The target was an acyl carrier protein from Flavilitoribacter nigricans, or possibly one domain of it: MPLGDRYFNHSTMNRPEIAAAVQQIIMDHFKVSSKKFSWNDPLEMLNSDFRILGHLVYLEKLLAQHFGKPIHLIENIGAAHCTASDIVDIIVD

The starting binder was a nanobody of 121 residues: QVQLQESGGGLVQAGGSLRLSCAASGTIDDDYIAGWYRQAPGKEREFVAAILSEDRTIYADSVKGRFTISRDNAKNTVYLQMNSLKPEDTAVYYCAVFPRGADGPDAGNYWGQGTQVTVSS

Here is the predicted structure of the unmutated complex.
């Protein structure tokens, strides 16, 4: 039954579906309420523990598991603040 | 399961160098990210450097070009070579390891007790 496509493979997901999954992963696994969630704030503003690499390592694992491909966030921590919108852009590519 | 011990801190004149070591009681392999953080009095702990895998390293902007992170898997040790030290580098330096396969954001993270670095003018 094709209605099981909520387990999207990365080749068929559109941007809104990717964004919804990213938001849900961040909210579910990093204690970010829907009221506090923002697409354009740095992740550390959503949860200050994102200043510690262990949180980003875990987020990369969850994203890779969900989207079936490696997701590389940590490489740019020293240069730029990563946002949820940035994560969606990385995955869409 | 991993215990981390920093060493190599001390007092040094501005412009000088120090090499910090972080010895682990377990295996540090490619499944861990290793890093250094520092905390000055009255400030929050801040990121300094991390070694992700192979030759992939990242640095805070304030230390780029002056500090070099490396590791020696045979010795289960992570190093921070600090050159051209400045008074603003004065802090307690902590090493940390973050397992890639952890089942939670805090699971399996290990921190050392810290080593003091003091850079005098």
């Amino acid at each position: 039954m094709p209605l099981g496509d909520r387990y999207f493979n990365h080749s068929t997901m559109n941007r809104p579906e990717i964004a919804a999954a990213v938001q849900q992963i961040i909210m579910d696994h990093f204690k970010v309420s829907s009221k506090k969630f923002s697409w354009n704030d740095p992740l550390e503003m959503l949860n200050s523990d994102f200043r510690i690499l262990g949180h980003l390592v875990y987020l990369e694992k969850l994203l890779a598991q969900h989207f079936g491909k490696p997701i590389h966030l940590i490489e740019n921590i020293g240069a730029a603040h990563c946002t949820a919108s940035d994560i969606v852009d990385i995955i869409v590519d | 399961q991993v215990q981390l011990q920093e060493s190599g801190g001390g007092l040094v004149q501005a412009g000088g160098s120090l090499r910090l070591s972080c010895a682990a009681s377990g295996t540090i392999d490619d499944d861990y990210i290793a890093g250094w953080y520092r905390q000055a009095p009255g400030k929050e702990r801040e990121f300094v450097a991390a070694i992700l895998s192979e030759d992939r390293t990242i640095y805070a902007d304030s230390v780029k070009g002056r500090f070099t992170i490396s590791r020696d898997n045979a010795k289960n040790t992570v190093y921070l070579q600090m050159n051209s030290l400045k008074p603003e580098d004065t802090a307690v330096y902590y090493c940390a390891v973050f397992p890639r396969g952890a089942d939670g954001p805090d699971a399996g993270n290990y921190w050392g007790q810290g080593t003091q670095v003091t850079v005098s003018s």

The site was largely helical, with a nonpolar patch at target Ile52, Leu53 and Val57 and charges at target Arg51, Lys61 and Glu75. The nanobody's framework met target residues 51 to 53, CDR1 touched target Val57, and CDR2 lay against target Ile74 and Glu75. CDR3 ran from target Ile52 to Lys61.

Numbering is sequential along each chain and follows no antibody scheme, and residues not marked as the target's belong to the nanobody. All structures and outcomes were computed, not measured. Each trial was built on, and compared with, the best design to that point, termed the incumbent.

The first trial introduced p.Glu54Arg/p.Arg56Lys into CDR2, and the variant was predicted to be the stronger binder. Lys56 packed against target Glu75, as the arginine had, and added a salt bridge to it. Position 54 made no lasting contact in either form. More positive charge near an acidic residue plausibly helped, although neither mutation was tested alone. Both were carried forward.

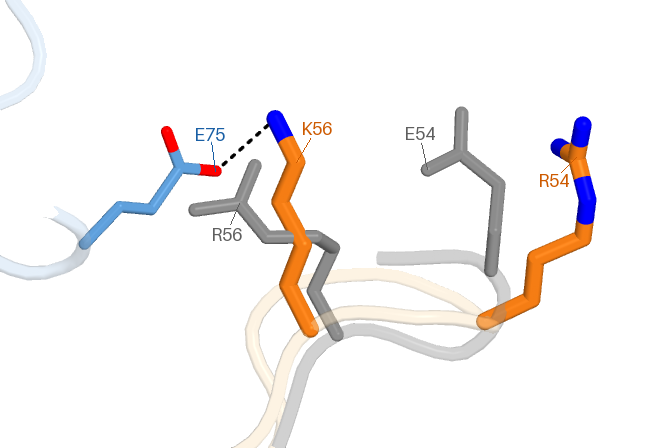
The p.Glu54Arg/p.Arg56Lys mutations near target Glu75, with old side chains in gray, new ones in orange and target residues in blue. The close-ups each come from a single predicted structure, whose polar contacts are dashed; some don't hold up in repeat predictions, and the text doesn't count them.

After p.Pro99Asp/p.Gly101Asp in CDR3, the binder showed a predicted gain in affinity. Position 99 still only grazed target Val57, and position 101 kept its backbone hydrogen bond to target Lys61. Between them, Arg100 came to pack against target Val57, so the pair may have acted by resettling the loop. This variant became the incumbent.

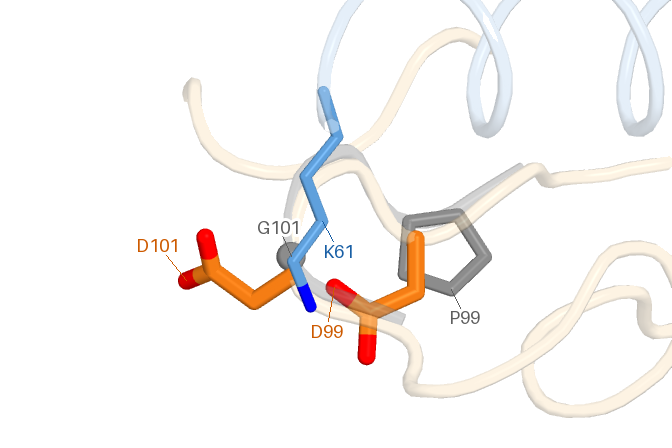
The p.Pro99Asp/p.Gly101Asp mutations and target Lys61.

The CDR3 mutation p.Phe98Trp was predicted to hinder binding. Phenylalanine had rested on target Ile52, Leu53 and Gly54, whereas tryptophan gave up Ile52 and reached target Val57. Ile33 also gained packing on that valine, and Tyr37 a hydrogen bond to the backbone of target Arg51. The larger ring apparently fitted the patch less well despite these additions, and Phe98 stayed.

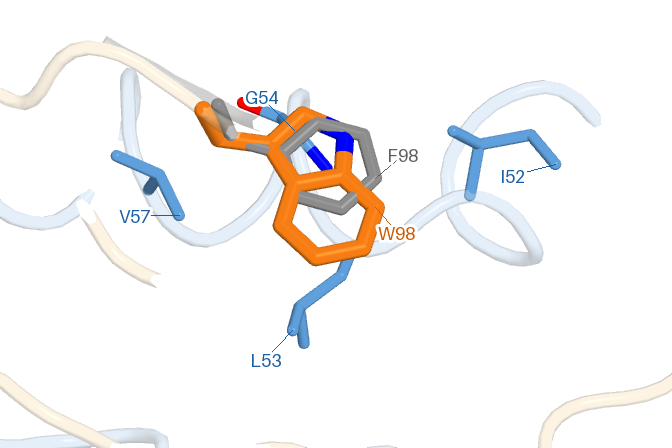
The p.Phe98Trp mutation with target Ile52, Leu53, Gly54 and Val57.

Also in CDR3, p.Asp99Met/p.Asn109Tyr appeared to diminish modelled affinity. Met99 remained as marginal to target Val57 as the aspartate. Where Asn109 had only brushed target Gly54, tyrosine packed against target Ile52, Gly54 and His55 and formed hydrogen bonds to the latter two. These richer contacts did not account for the decline, and the pair was discarded.

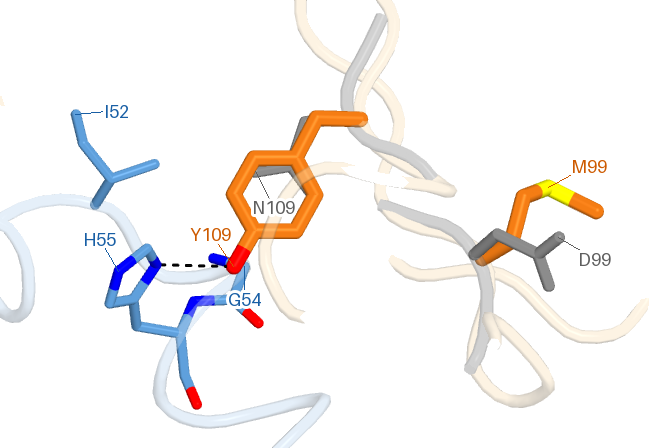
The p.Asp99Met/p.Asn109Tyr mutations with target Ile52, Gly54 and His55.

The p.Asp101His/p.Asn109Glu variant performed on par with the incumbent in the prediction. His101 preserved the backbone hydrogen bond to target Lys61, an interaction that needs no particular side chain, and Glu109 only skimmed target Ile52 and Gly54. The incumbent was retained.

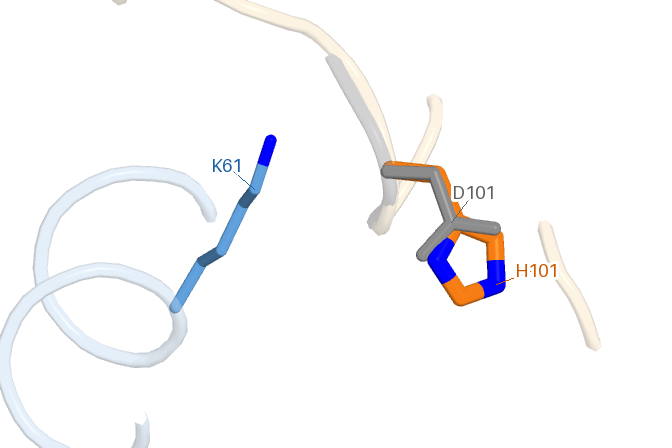
The p.Asp101His mutation and target Lys61.

Combining p.Ile58Lys in CDR2 with p.Gly104Arg in CDR3 gave a binder predicted to be weaker. Ile58, which in the incumbent lay on target Gly78 and Ala79, gave way to a lysine that packed against target Glu75 instead. Arg104, like the glycine, scarcely met target Tyr58. Asp103 gained a backbone hydrogen bond to that tyrosine, but Pro105 lost its packing on target His55. Either the lost nonpolar contact or a disturbed CDR3 could have been responsible, and neither mutation was kept.

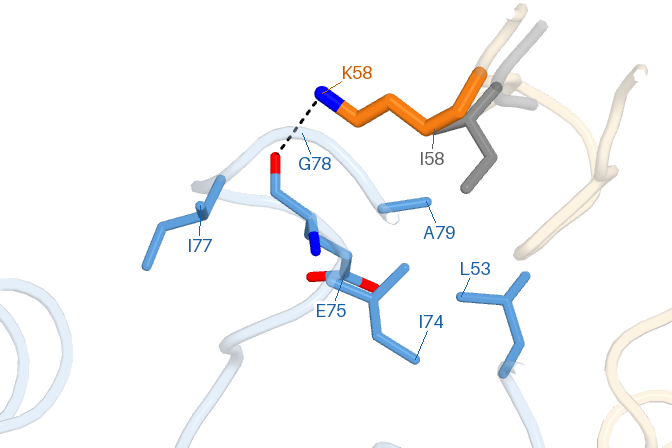
The p.Ile58Lys mutation near target Ile74, Glu75, Gly78 and Ala79.

With p.Asp101Glu/p.Asp103Glu, predicted affinity stayed level with the incumbent's. Position 101 kept its backbone hydrogen bond to target Lys61, and position 103 its salt bridge to the same lysine. The long, flexible lysine presumably accommodated either length of acid. The aspartates remained.

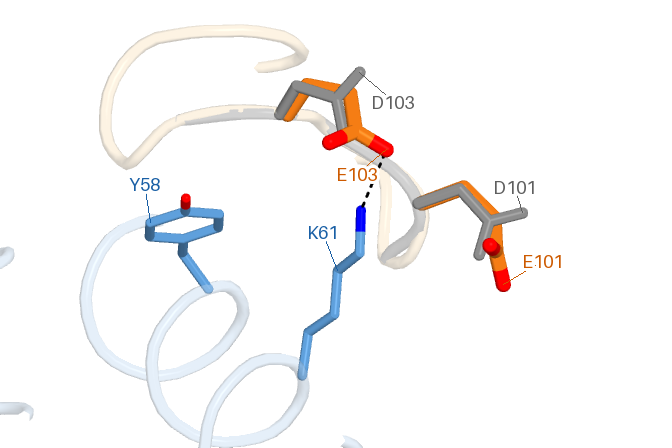
The p.Asp101Glu/p.Asp103Glu mutations with target Tyr58 and Lys61.

In CDR2, p.Leu52Pro/p.Ile58Val was computed to be neutral for binding. Proline took over the leucine's packing on target Ile74 and Glu75, while the contacts of position 58 shifted from target Gly78 and Ala79 to Ile74 and Gly78. Smaller nonpolar side chains seemed sufficient here, but the pair was not adopted.

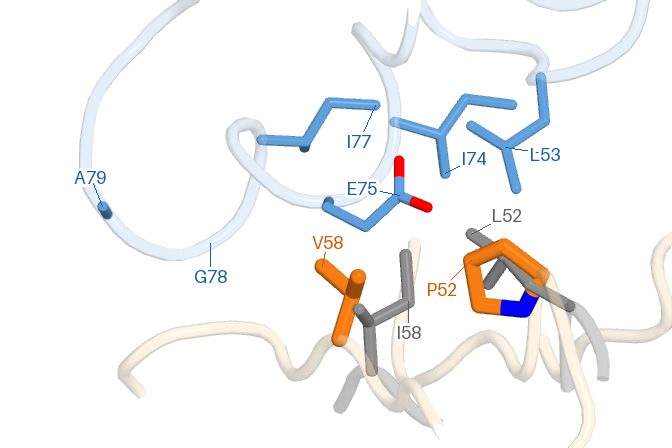
The p.Leu52Pro/p.Ile58Val mutations near target Ile74, Glu75, Gly78 and Ala79.

The CDR3 pair p.Asp103Ser/p.Gly104Arg lowered predicted affinity. Position 103 traded its salt bridge with target Lys61 for a backbone hydrogen bond to target Tyr58. Arg104 again hardly reached that tyrosine, and Ile33 gained packing on target Val57. The lost ion pair was a plausible cause, but Arg104 had also featured in an earlier decline, so the effects could not be separated. The pair was dropped.

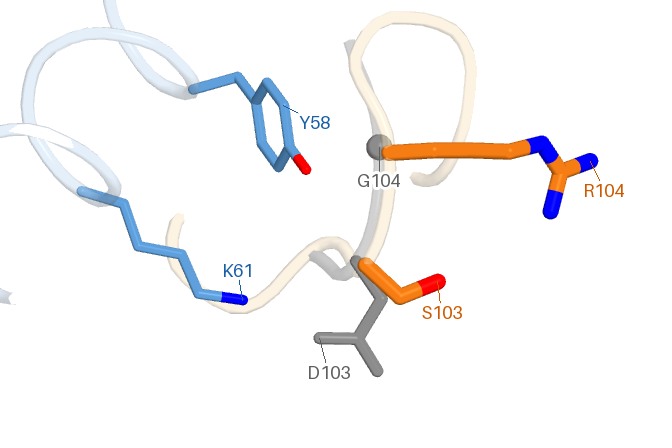
The p.Asp103Ser/p.Gly104Arg mutations with target Tyr58 and Lys61.

The p.Phe98Tyr/p.Gly104Leu variant was predicted to perform far worse than the incumbent. Tyr98 kept target Gly54 and reached Val57 but abandoned Ile52 and Leu53, and Leu104 made no stable contact. Arg100 lost target Val57, although Ile58 gained packing on target Ile74 and Asp106 a hydrogen bond to target His55. Like tryptophan, tyrosine may have been too large or polar for the patch, though replacing the flexible glycine could also have been costly. Both mutations were rejected.

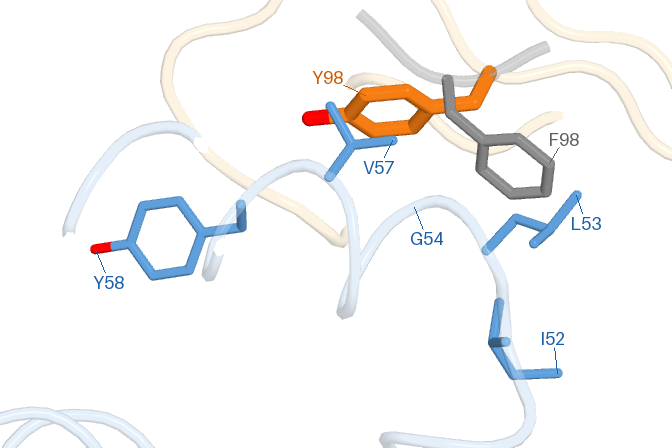
The p.Phe98Tyr mutation with target Ile52, Leu53, Gly54, Val57 and Tyr58.

The variant carrying p.Ala50Ile in CDR2 and p.Arg100Gln in CDR3 was modelled as a much weaker binder. Ile50 packed against target Leu53, which alanine had only grazed. Gln100 kept the arginine's contact with target Val57, and Ile58 gained one with target Ile74. Crowding at target Leu53 or the loss of positive charge near target Glu60 was conceivable, but the contacts showed no clear cause. The incumbent stood.

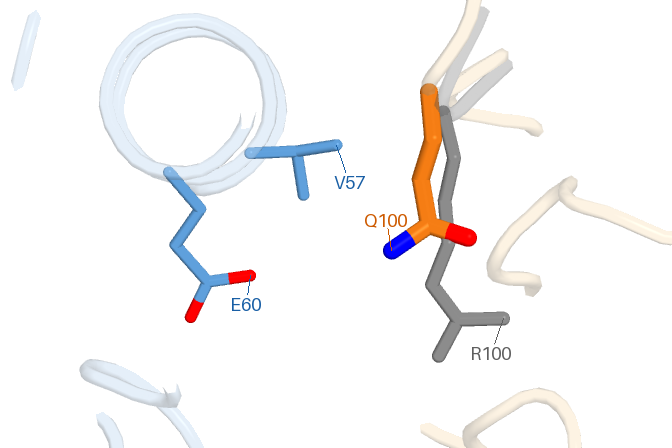
The p.Arg100Gln mutation with target Val57 and Glu60.

After p.Asp106Thr in CDR3, the binder showed a computed gain in affinity. Both residues made only glancing contact with target His55, so no new interaction explained the result. A neutral side chain may have been easier to accommodate at the rim, or may have steadied the loop. This variant became the incumbent.

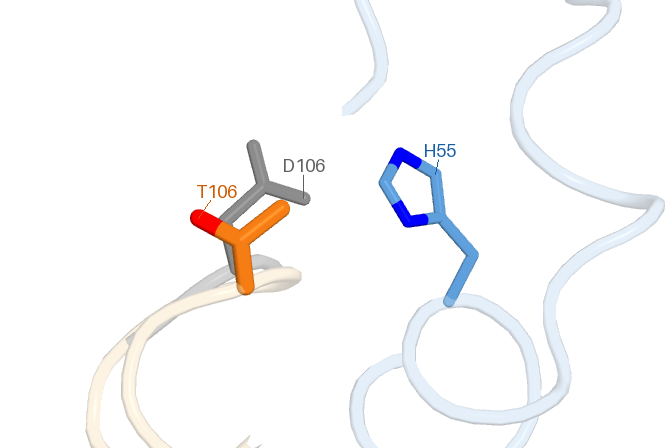
The p.Asp106Thr mutation and target His55.

The neighboring p.Ala107Glu was predicted to make no real difference to binding. Neither alanine nor glutamate engaged the target steadily, and the mutation was not kept.

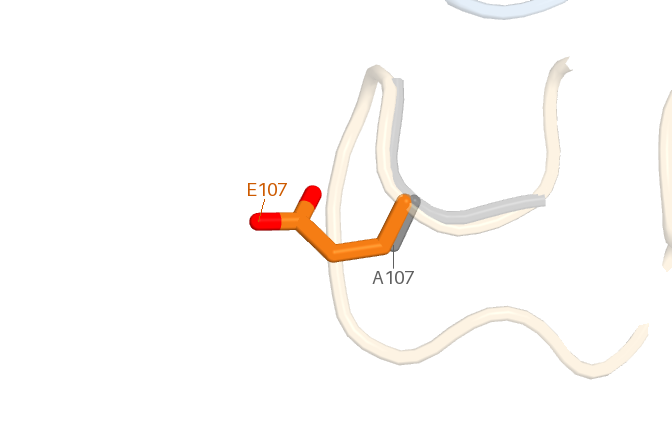
The p.Ala107Glu mutation, with no target residue close enough to draw.

Pairing it with a CDR1 change, as p.Tyr32Phe/p.Ala107Glu, left modelled affinity intact. Position 32 had no lasting target contact with or without its hydroxyl, and position 107 again had none. The incumbent was unchanged.

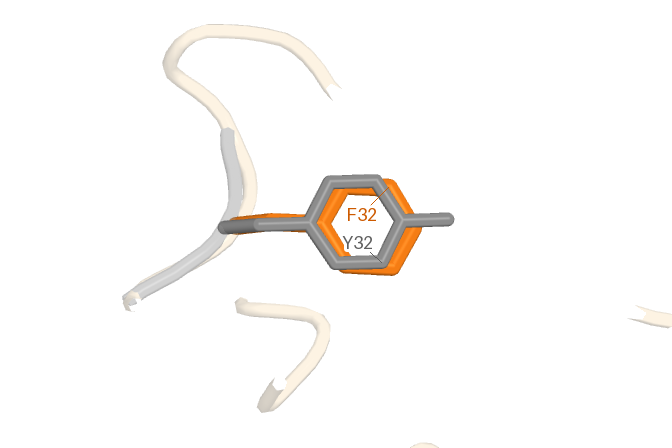
The p.Tyr32Phe mutation, with no target residue close enough to draw.

The CDR2 variant p.Asp55Gly/p.Thr57Arg was predicted to perform about as well as the incumbent. Neither position held a contact before or after. Nearby Arg54 gained packing and a hydrogen bond with target His72, and a salt bridge with target Glu75, but these brought no evident benefit and the pair was set aside.

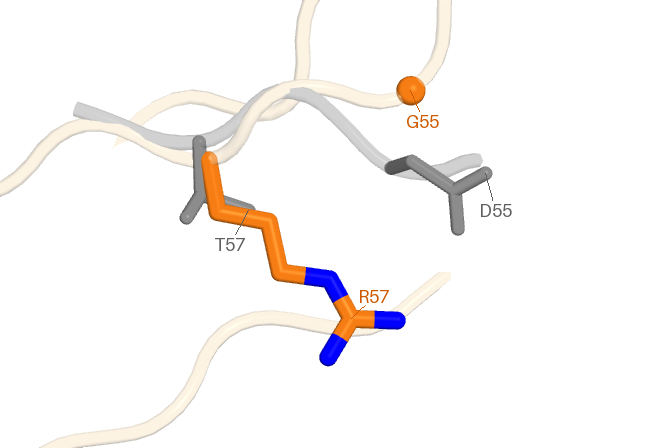
The p.Asp55Gly/p.Thr57Arg mutations, with no target residue close enough to draw.

The p.Asp31Asn/p.Thr57Arg variant, altered in CDR1 and CDR2, was computed to bind neither more nor less strongly. Both positions lacked steady target contacts in either form, which probably explained their tolerance. The mutations were not retained.

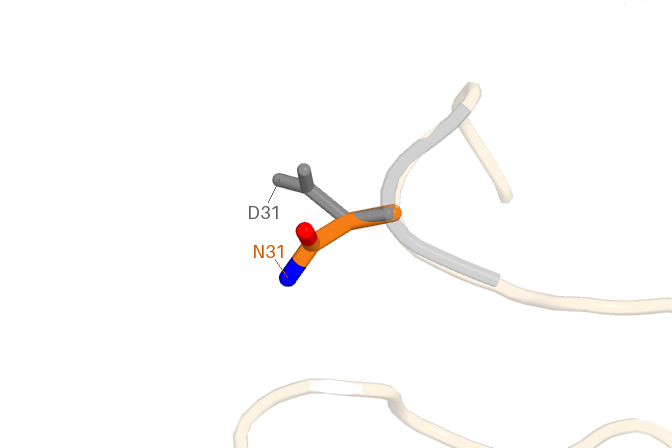
The p.Asp31Asn mutation, with no target residue close enough to draw.

The best design overall thus carried p.Glu54Arg/p.Arg56Lys/p.Pro99Asp/p.Gly101Asp/p.Asp106Thr. It was predicted to bind far better than the starting nanobody, through a confidently modelled interface. Its sequence was: QVQLQESGGGLVQAGGSLRLSCAASGTIDDDYIAGWYRQAPGKEREFVAAILSRDKTIYADSVKGRFTISRDNAKNTVYLQMNSLKPEDTAVYYCAVFDRDADGPTAGNYWGQGTQVTVSS

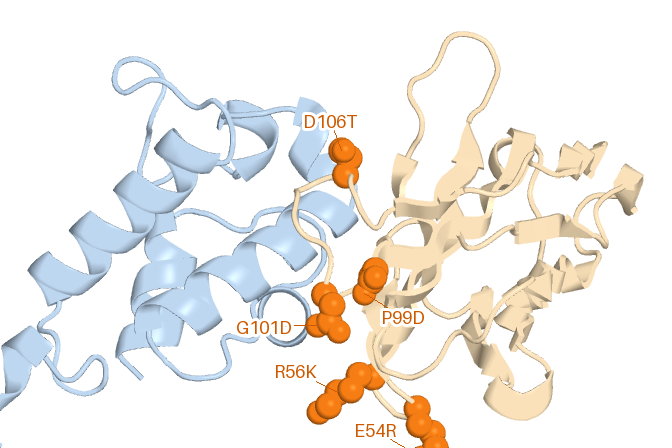
The final complex, with the target in pale blue, the binder in pale orange and side chains that differ from the start as orange spheres.

Taken together, the predictions favored a nonpolar core over target Ile52 and Leu53, built from Tyr37, Phe47, Phe98 and Trp111, with phenylalanine preferred at position 98. Around it, Glu44 paired with target Arg51, Arg100 rested on target Val57, and Pro105 lay against target Phe30, His55 and Tyr58. Target Lys61 was served by an acid of either length at position 103 and by the backbone of residues 101 and 102. In CDR2, the predictions favored nonpolar side chains at positions 52 and 58 and the combination of Arg54 and Lys56 near target Glu75, although the final model showed Lys56 packing there without its earlier salt bridge. At position 106, threonine was preferred to aspartate.

The predictions argued against tryptophan at position 98. Less conclusively, because these changes came only in pairs, they also argued against Tyr98, a bulky replacement for Gly104, Lys58, Ser103, and the combinations of Ile50 with Gln100 and Met99 with Tyr109. Additional contacts alone were a poor guide to predicted affinity.